# Mutating a nanobody against ribonuclease VapC

The target is ribonuclease VapC from Mycobacteriaceae: MIYMDTSALVKLIVQEPESAALQRWLADIEDRDHVTSAVGRVELMRTALRGGDTEIVDNAQRILDEDLDIIAVTDDVITKAEAIGPTSLRSLDAIHLASAAQLGDGLTAVVAYDHRLIAGCRNLGYRIESPGVVAP

The starting nanobody, numbered sequentially rather than by an antibody scheme, is: QVQLVESGGGLVRPGGSLRLSCAASGSISRVSENGWYRQAPGKQRELVARILTFGITDYADSVKGRFTISRDNAKNAVYLQMNSLKPEDTAVYYCNALTTRGGIQDYWGQGTQVTVSS

A model of the two together, with the target as the first chain:
């Protein structure tokens, strides 16, 4: 399963410099199962609504309903998020990372563009992908 | 046992258009990819177009700009709009569905003939 952070999901509903590379990467990888957190659902919809474009909001709702499995923020996720990764993780990033951890050996990769979440993934030894980012 | 059923094939003159449809004979849980493939006489089956999660599309170079794949999830239907048809597009066209829930499952239609001729 591919864990999609909100920073990646936004690039699928709004054209950004990384969007084409992200779409290519998603097309080339064999794993076709995409997941995010209930927090990611909230973040994506609020971002779409702030943009004020009805078509973007409809696209966000469509991918949340049809293209993603949503991991609930259960007591187990909350407990894991309290201590997961470096202490510099913000609470929402910690919930994303803890939600990805629920997939266990089923986690193929995390797709994210937020530097704190990327660092948290590296700290845990997760495969982290940011298609279209040019290395320094 | 689920079967995919293609329709909309036929005979058309060069420069014409056809719309292929693909419907499932039963319920397919969670389709992650749909595709259209074609096989001309004496050739191997080749990918024409596919539509993935998030509405991502991919086309063979030979059809890009002329063919459009679309999916209607409410109807469990997949379409291939074929414009500016050429004799080289003559083939049997197959629809495909890939699911990943509970393991990888690949579903194929029986094909529909498209003939582009004067």
């Amino acid at each position: 399963m591919i864990y999609m952070d909100t920073s990646a999901l936004v690039k699928l509903i709004v054209q950004e410099p990384e969007s084409a590379a992200l779409q290519r990467w998603l097309a080339d990888i064999e794993d076709r199962d995409h997941v995010t957190s209930a927090v990611g659902r909230v973040e994506l919809m609020r971002t779409a609504l702030r943009g004020g474009d009805t078509e973007i909001v409809d696209n966000a709702q469509r991918i949340l309903d049809e293209d993603l499995d949503i991991i609930a923020v259960t007591d187990d996720v909350i407990t894991k998020a309290e201590a997961i990764g470096p202490t510099s993780l913000r609470s929402l990033d910690a919930i994303h990372l803890a939600s990805a951890a629920q997939l266990g050996d089923g986690l193929t990769a995390v797709v994210a563009y937020d530097h704190r979440l990327i660092a948290g993934c590296r700290n845990l030894g997760y495969r982290i992908e940011s298609p279209g980012v040019v290395a320094p | 046992q689920v079967q995919l059923v293609e329709s909309g094939g036929g005979l058309v003159r060069p420069g014409g258009s056809l719309r292929l449809s693909c419907a499932a004979s039963g319920s397919i849980s969670r389709v992650s990819e749909n595709g259209w493939y074609r096989q001309a006489p004496g050739k191997q089956r080749e990918l024409v177009a596919r539509i993935l999660t998030f509405g991502i599309t991919d086309y063979a170079d030979s059809v890009k700009g002329r063919f459009t794949i679309s999916r209607d999830n409410a109807k469990n239907a997949v379409y291939l709009q074929m414009n500016s048809l050429k004799p080289e597009d003559t083939a049997v066209y197959y629809c495909n569905a890939l699911t990943t829930r509970g393991g990888i499952q690949d579903y194929w239609g029986q094909g529909t003939q498209v003939t582009v001729s004067s």

Every structure and outcome here is a computed prediction, not a laboratory measurement.

1. The binder's Phe54, in CDR2, nestles among target Leu12, Leu26, His34, Ile63, Asp67 and Leu68, and its backbone hydrogen-bonds to Asp67. Does Phe54Asn help or harm predicted binding? It harms it greatly. The binder can no longer be placed reliably, probably because a small polar amide cannot fill this largely hydrophobic pocket. The starting design remains the current lead.

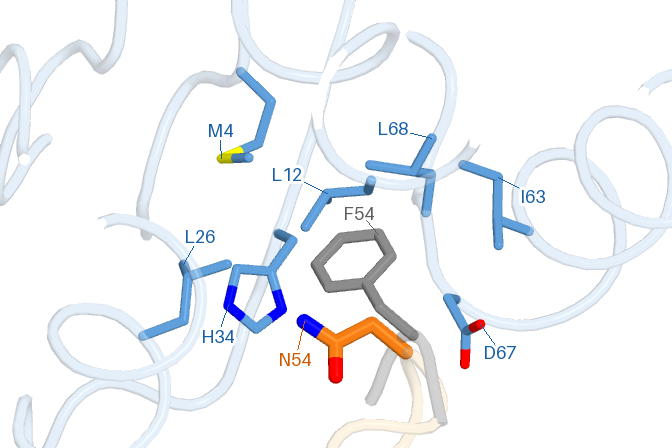
Phe54Asn is overlaid on the earlier pose, with the old side chain gray, the new one orange and target residues, including Leu12, Leu26 and Ile63, blue. The close-ups each come from a single predicted structure, whose polar contacts are dashed; a bond that most other predictions lack is treated as absent in the text.

2. Arg101, in CDR3, forms a salt bridge with target Asp69. Does Arg101Lys make the modelled association less stable? No, stability is about the same. Lysine keeps the bridge, suggesting that either positive side chain serves. The current lead keeps arginine.

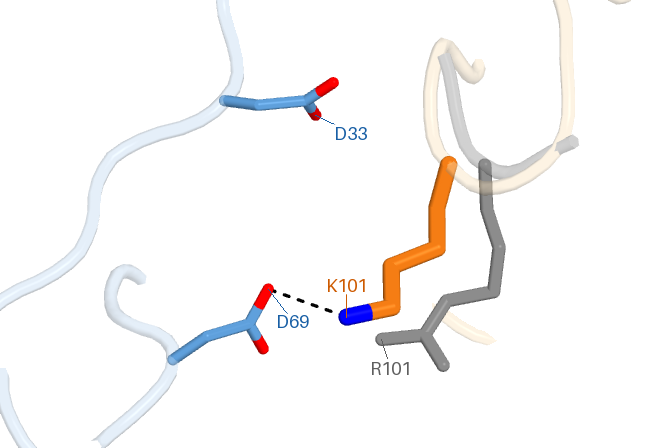
Arg101Lys is shown with target Asp33 and Asp69.

3. Leu98, also in CDR3, has no consistent contact with the target. How does Leu98Asp alter predicted recognition? Recognition is essentially unchanged, and the mutation is not kept. Aspartate finds no lasting partner either, which probably explains why the new charge matters so little.

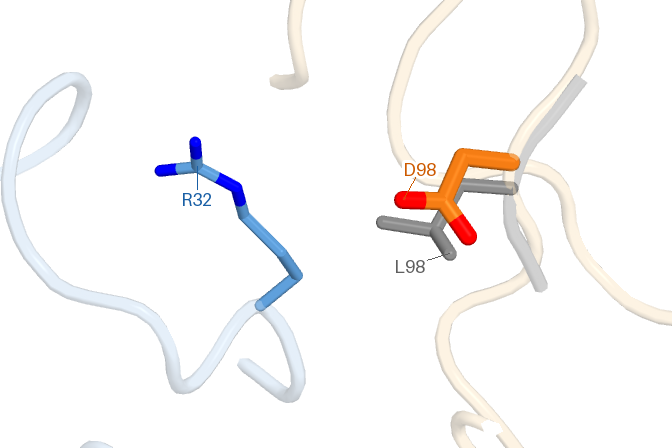
Leu98Asp is shown with target Arg32.

4. Ile56, in CDR2, rests against Gln23 and Leu26 on a target helix. Is Ile56Val expected to make the binder stickier? No, it is predicted to be far less sticky than the current lead, with no dependable binding arrangement. Valine is only one carbon smaller, so isoleucine's full reach seems to matter.

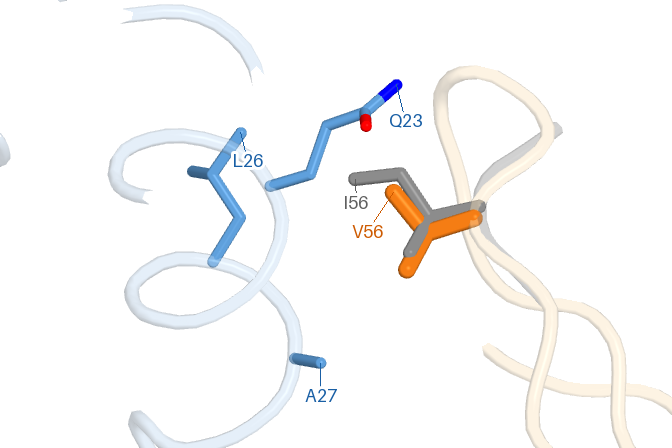
Ile56Val is shown with target Gln23, Leu26 and Ala27.

5. The binder's Phe54 still fills the pocket lined by target Leu12, Leu26, Ile63 and Leu68. True or false: Phe54Ile would cost some predicted binding. True, a great deal is lost, and no convincing pose emerges. Hydrophobicity alone appears insufficient, since isoleucine lacks the ring's size and flat face.

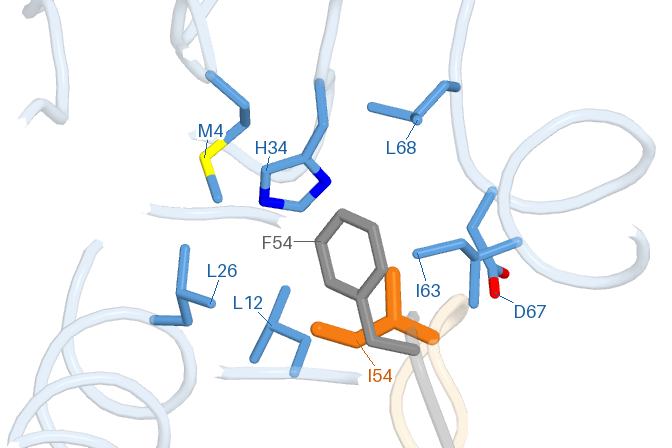
Phe54Ile is overlaid on the earlier pose near target Leu12, Leu26, His34 and Ile63.

6. In CDR1, Arg30 forms a salt bridge with target Asp69, and Glu33 forms one with target Arg32. Does Arg30Ala + Glu33Gly help or harm predicted binding? It harms it, and the binder's placement becomes uncertain. Losing both charge pairs is a plausible cause, though glycine may also loosen the loop. Neither mutation can be blamed individually.

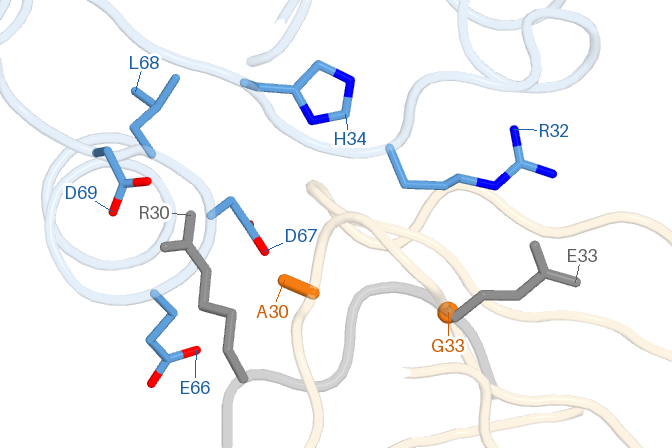
Arg30Ala + Glu33Gly is overlaid on the earlier pose near target Arg32, His34 and Asp69.

7. Gly55, in CDR2, only grazes target Asp67, while Thr100, in CDR3, hydrogen-bonds to target Asp33. Does Gly55Asp + Thr100Lys make the modelled association less stable? No, it becomes more stable, and this variant is now the current lead. Asp55 forms a salt bridge with target Arg62, while Lys100 lies against target Asp33 and hydrogen-bonds to the backbone of target Asp67. Both charges seem suited to their surroundings, but either or both could supply the gain.

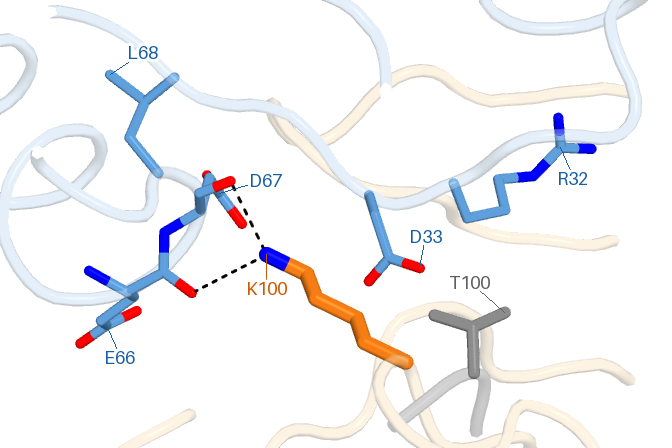
Thr100Lys is shown with target Arg32, Asp33 and Asp67.

8. The binder's Phe54 retains its contacts with the target's hydrophobic pocket, His34 and Asp67. How does Phe54Met alter predicted recognition? Recognition worsens sharply relative to the current lead, leaving no trustworthy pose. Methionine is long and nonpolar but flexible. Taken with asparagine and isoleucine, it suggests that the pocket prefers a broad, rigid aromatic ring.

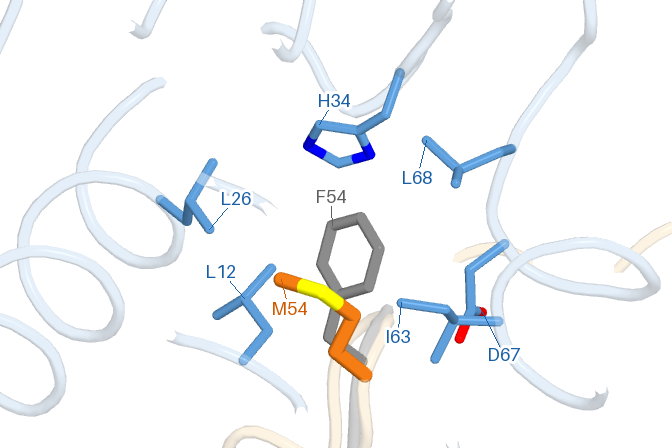
Phe54Met is overlaid on the earlier pose near target Leu12, Leu26, Ile63 and Leu68.

9. In CDR1, Ser32 touches target Arg32, and Glu33 pairs with that arginine's charge. Is Ser32Pro + Glu33Phe expected to make the binder stickier? No, it is predicted to be much less sticky. The binder adopts a different pose, in which neither new residue holds a contact. Phenylalanine cannot replace the salt bridge and proline may distort the loop, but their effects cannot be separated.

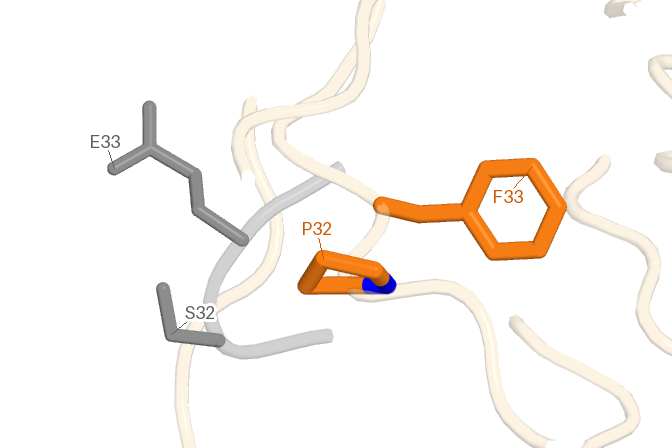
Ser32Pro + Glu33Phe is shown with the earlier binder overlaid on the variant's pose and no target residue near enough to draw.

10. The binder's Ile56 still leans on target Gln23 and Leu26. True or false: Ile56Arg would cost some predicted binding. True, and the loss is large, with no reliable placement of the binder. A long, charged side chain is probably a poor match for a snug site beside a leucine.

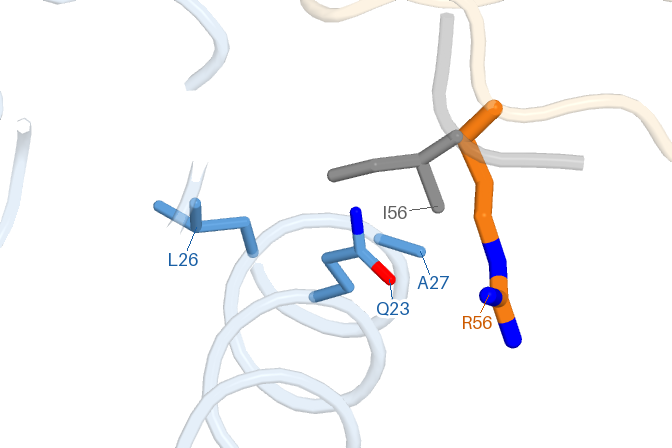
Ile56Arg is shown with target Gln23, Leu26 and Ala27.

11. In the current lead, Arg50 of CDR2 sits near target Arg32, another positive charge. Does Arg50Gly help or harm predicted binding? It harms it. Glycine makes no lasting contact, and packing is lost between binder Leu52 and target Arg32, and between framework Asn73 and target Glu66. The arginine may support the binding surface in a way that outweighs any repulsion.

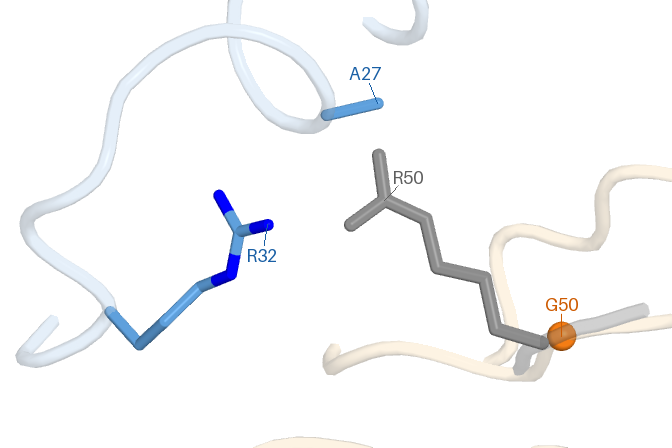
Arg50Gly is shown with target Ala27 and Arg32.

12. The binder's Glu33 still forms its salt bridge with target Arg32. Does Glu33Asp make the modelled association less stable? No, stability rises, and this variant becomes the current lead. The binder's new Asp33 keeps the bridge and also presses against that arginine. Elsewhere, binder Asp55 gains packing with target Arg62, while binder Thr53 loses it with target Asp67. The shorter acid may allow a closer fit around the same charge pair.

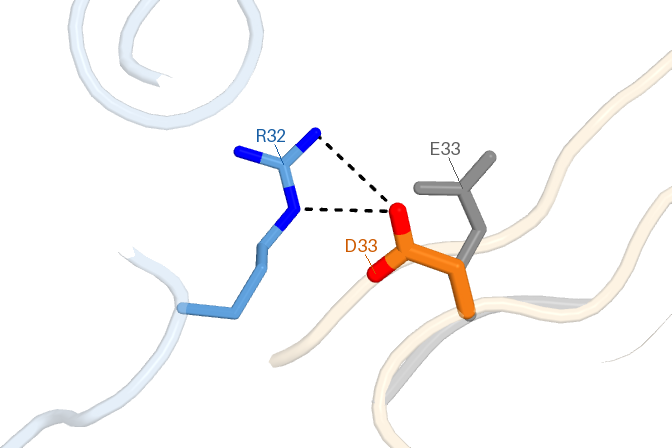
Glu33Asp is shown with target Arg32.

13. The binder's Ser32 touches target Arg32, and its Arg50 places a like charge nearby. How does Ser32Asp + Arg50Met alter predicted recognition? Recognition worsens greatly. Asp32 touches the arginine without forming a salt bridge, and Met50 has no steady partner. Target Asp33 loses a salt bridge from binder Arg30 and a backbone hydrogen bond from binder Arg101, while binder Lys100 comes near the like charge of target Arg32. These indirect changes may explain the loss, but cannot be assigned to one mutation.

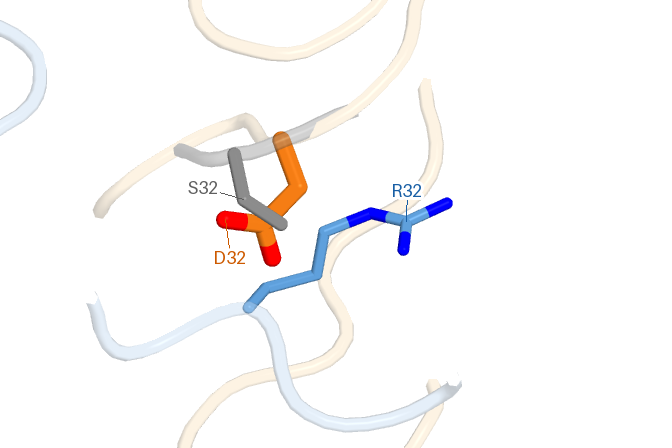
Ser32Asp is shown with target Arg32.

14. Thr53, in CDR2, lies against target His34. Is Thr53Tyr expected to make the binder stickier? No, it is predicted to be far less sticky than the current lead, and no credible pose is found. The bulky ring probably crowds a tight space next to the binder's Phe54.

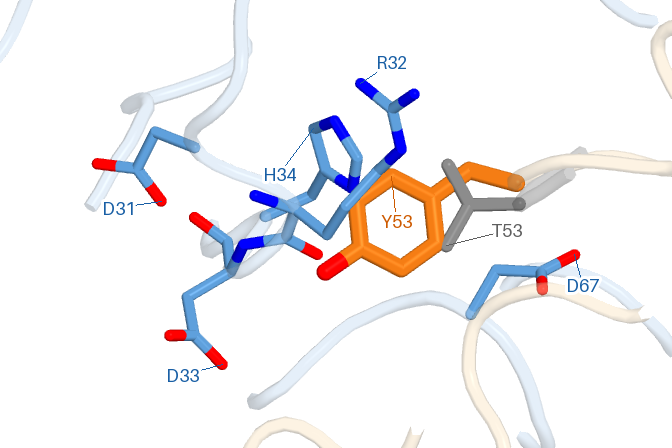
Thr53Tyr is overlaid on the earlier pose near target Arg32, His34 and Asp67.

15. This round starts from the same contact between binder Thr53 and target His34. True or false: Thr53Pro would cost some predicted binding. False; it gains predicted binding and becomes the current lead. Proline touches target Arg32, His34 and Asp67, although binder Asp55 gives up its packing against target Arg62. The compact ring seems to fit where tyrosine cannot, and may also steady the loop.

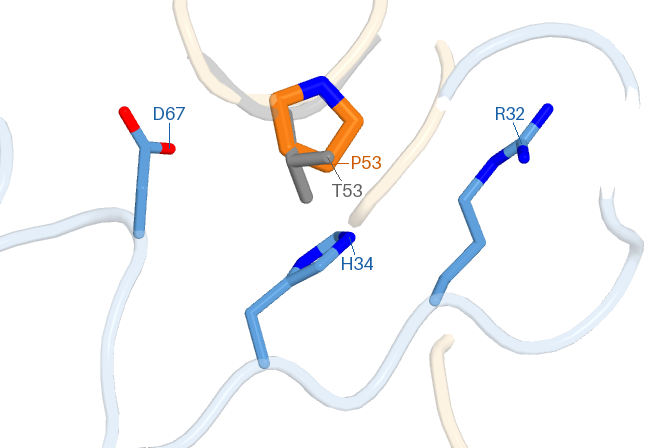
Thr53Pro is shown with target Arg32, His34 and Asp67.

16. The binder's Ile56 contacts both Gln23 and Leu26 of the target. Does Ile56Leu help or harm predicted binding? It harms it, so the current lead stands. Leucine keeps Gln23 but loses Leu26, and new packing between binder Lys100 and target Asp33 does not compensate. Leucine and isoleucine are the same size, so the branching pattern probably matters too.

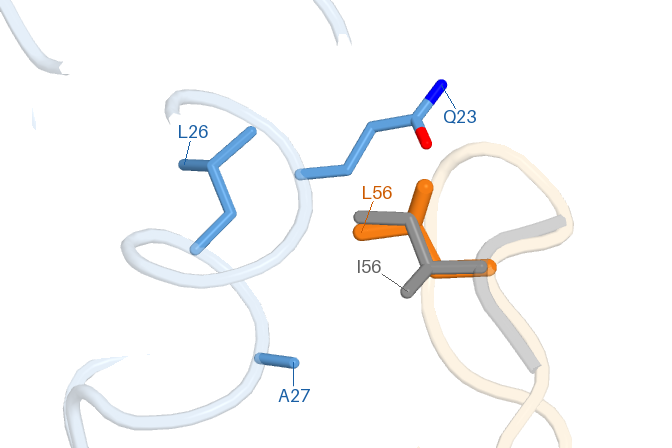
Ile56Leu is shown with target Gln23, Leu26 and Ala27.

The best design overall comes from round 15 and carries Glu33Asp + Thr53Pro + Gly55Asp + Thr100Lys. It is predicted to be far better than the starting design, with a confidently modelled interface.

Its sequence is: QVQLVESGGGLVRPGGSLRLSCAASGSISRVSDNGWYRQAPGKQRELVARILPFDITDYADSVKGRFTISRDNAKNAVYLQMNSLKPEDTAVYYCNALTKRGGIQDYWGQGTQVTVSS

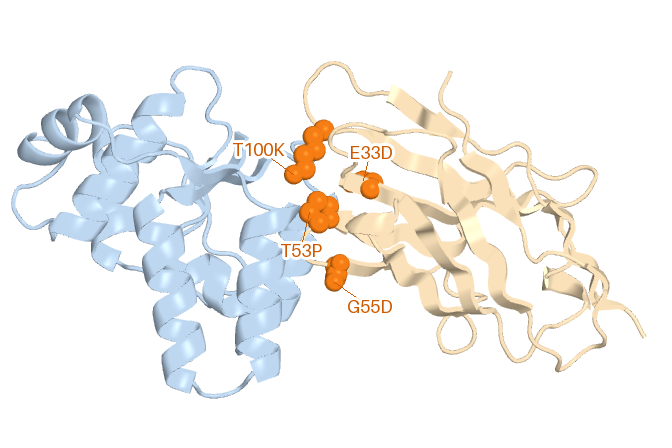
The whole final complex is shown with the target pale blue, the binder pale orange and the side chains that differ from the start as orange spheres.

Against this target, the predictions favor an interface built around CDR2. The binder's Phe54 fills the hydrophobic pocket, and its Ile56 fits against target Gln23 and Leu26. Beside them, a compact proline suits position 53, and Leu52 rests on target Ala27 and Arg32.

Around that core, the predictions favor complementary charges. Binder Asp33 pairs with target Arg32 and does better there than glutamate. Binder Asp55 and Asp58 pair with target Arg62 and Arg24 respectively, while binder Arg30 bridges to target Asp33 and Asp69. Framework Asn73 adds a hydrogen bond to target Glu66. CDR3 appears less decisive: positions 98 and 101 tolerate the mutations tried, and Lys100, never tested apart from Asp55, has no steady contact in the final model.

The predictions argue against smaller or non-aromatic residues at binder position 54, even close relatives of isoleucine at 56, a bulky ring at 53, and changes that strip CDR1 of its salt bridges. They also favor keeping the binder's Arg50 despite its closeness to target Arg24 and Arg32, since both variants lacking it fare worse.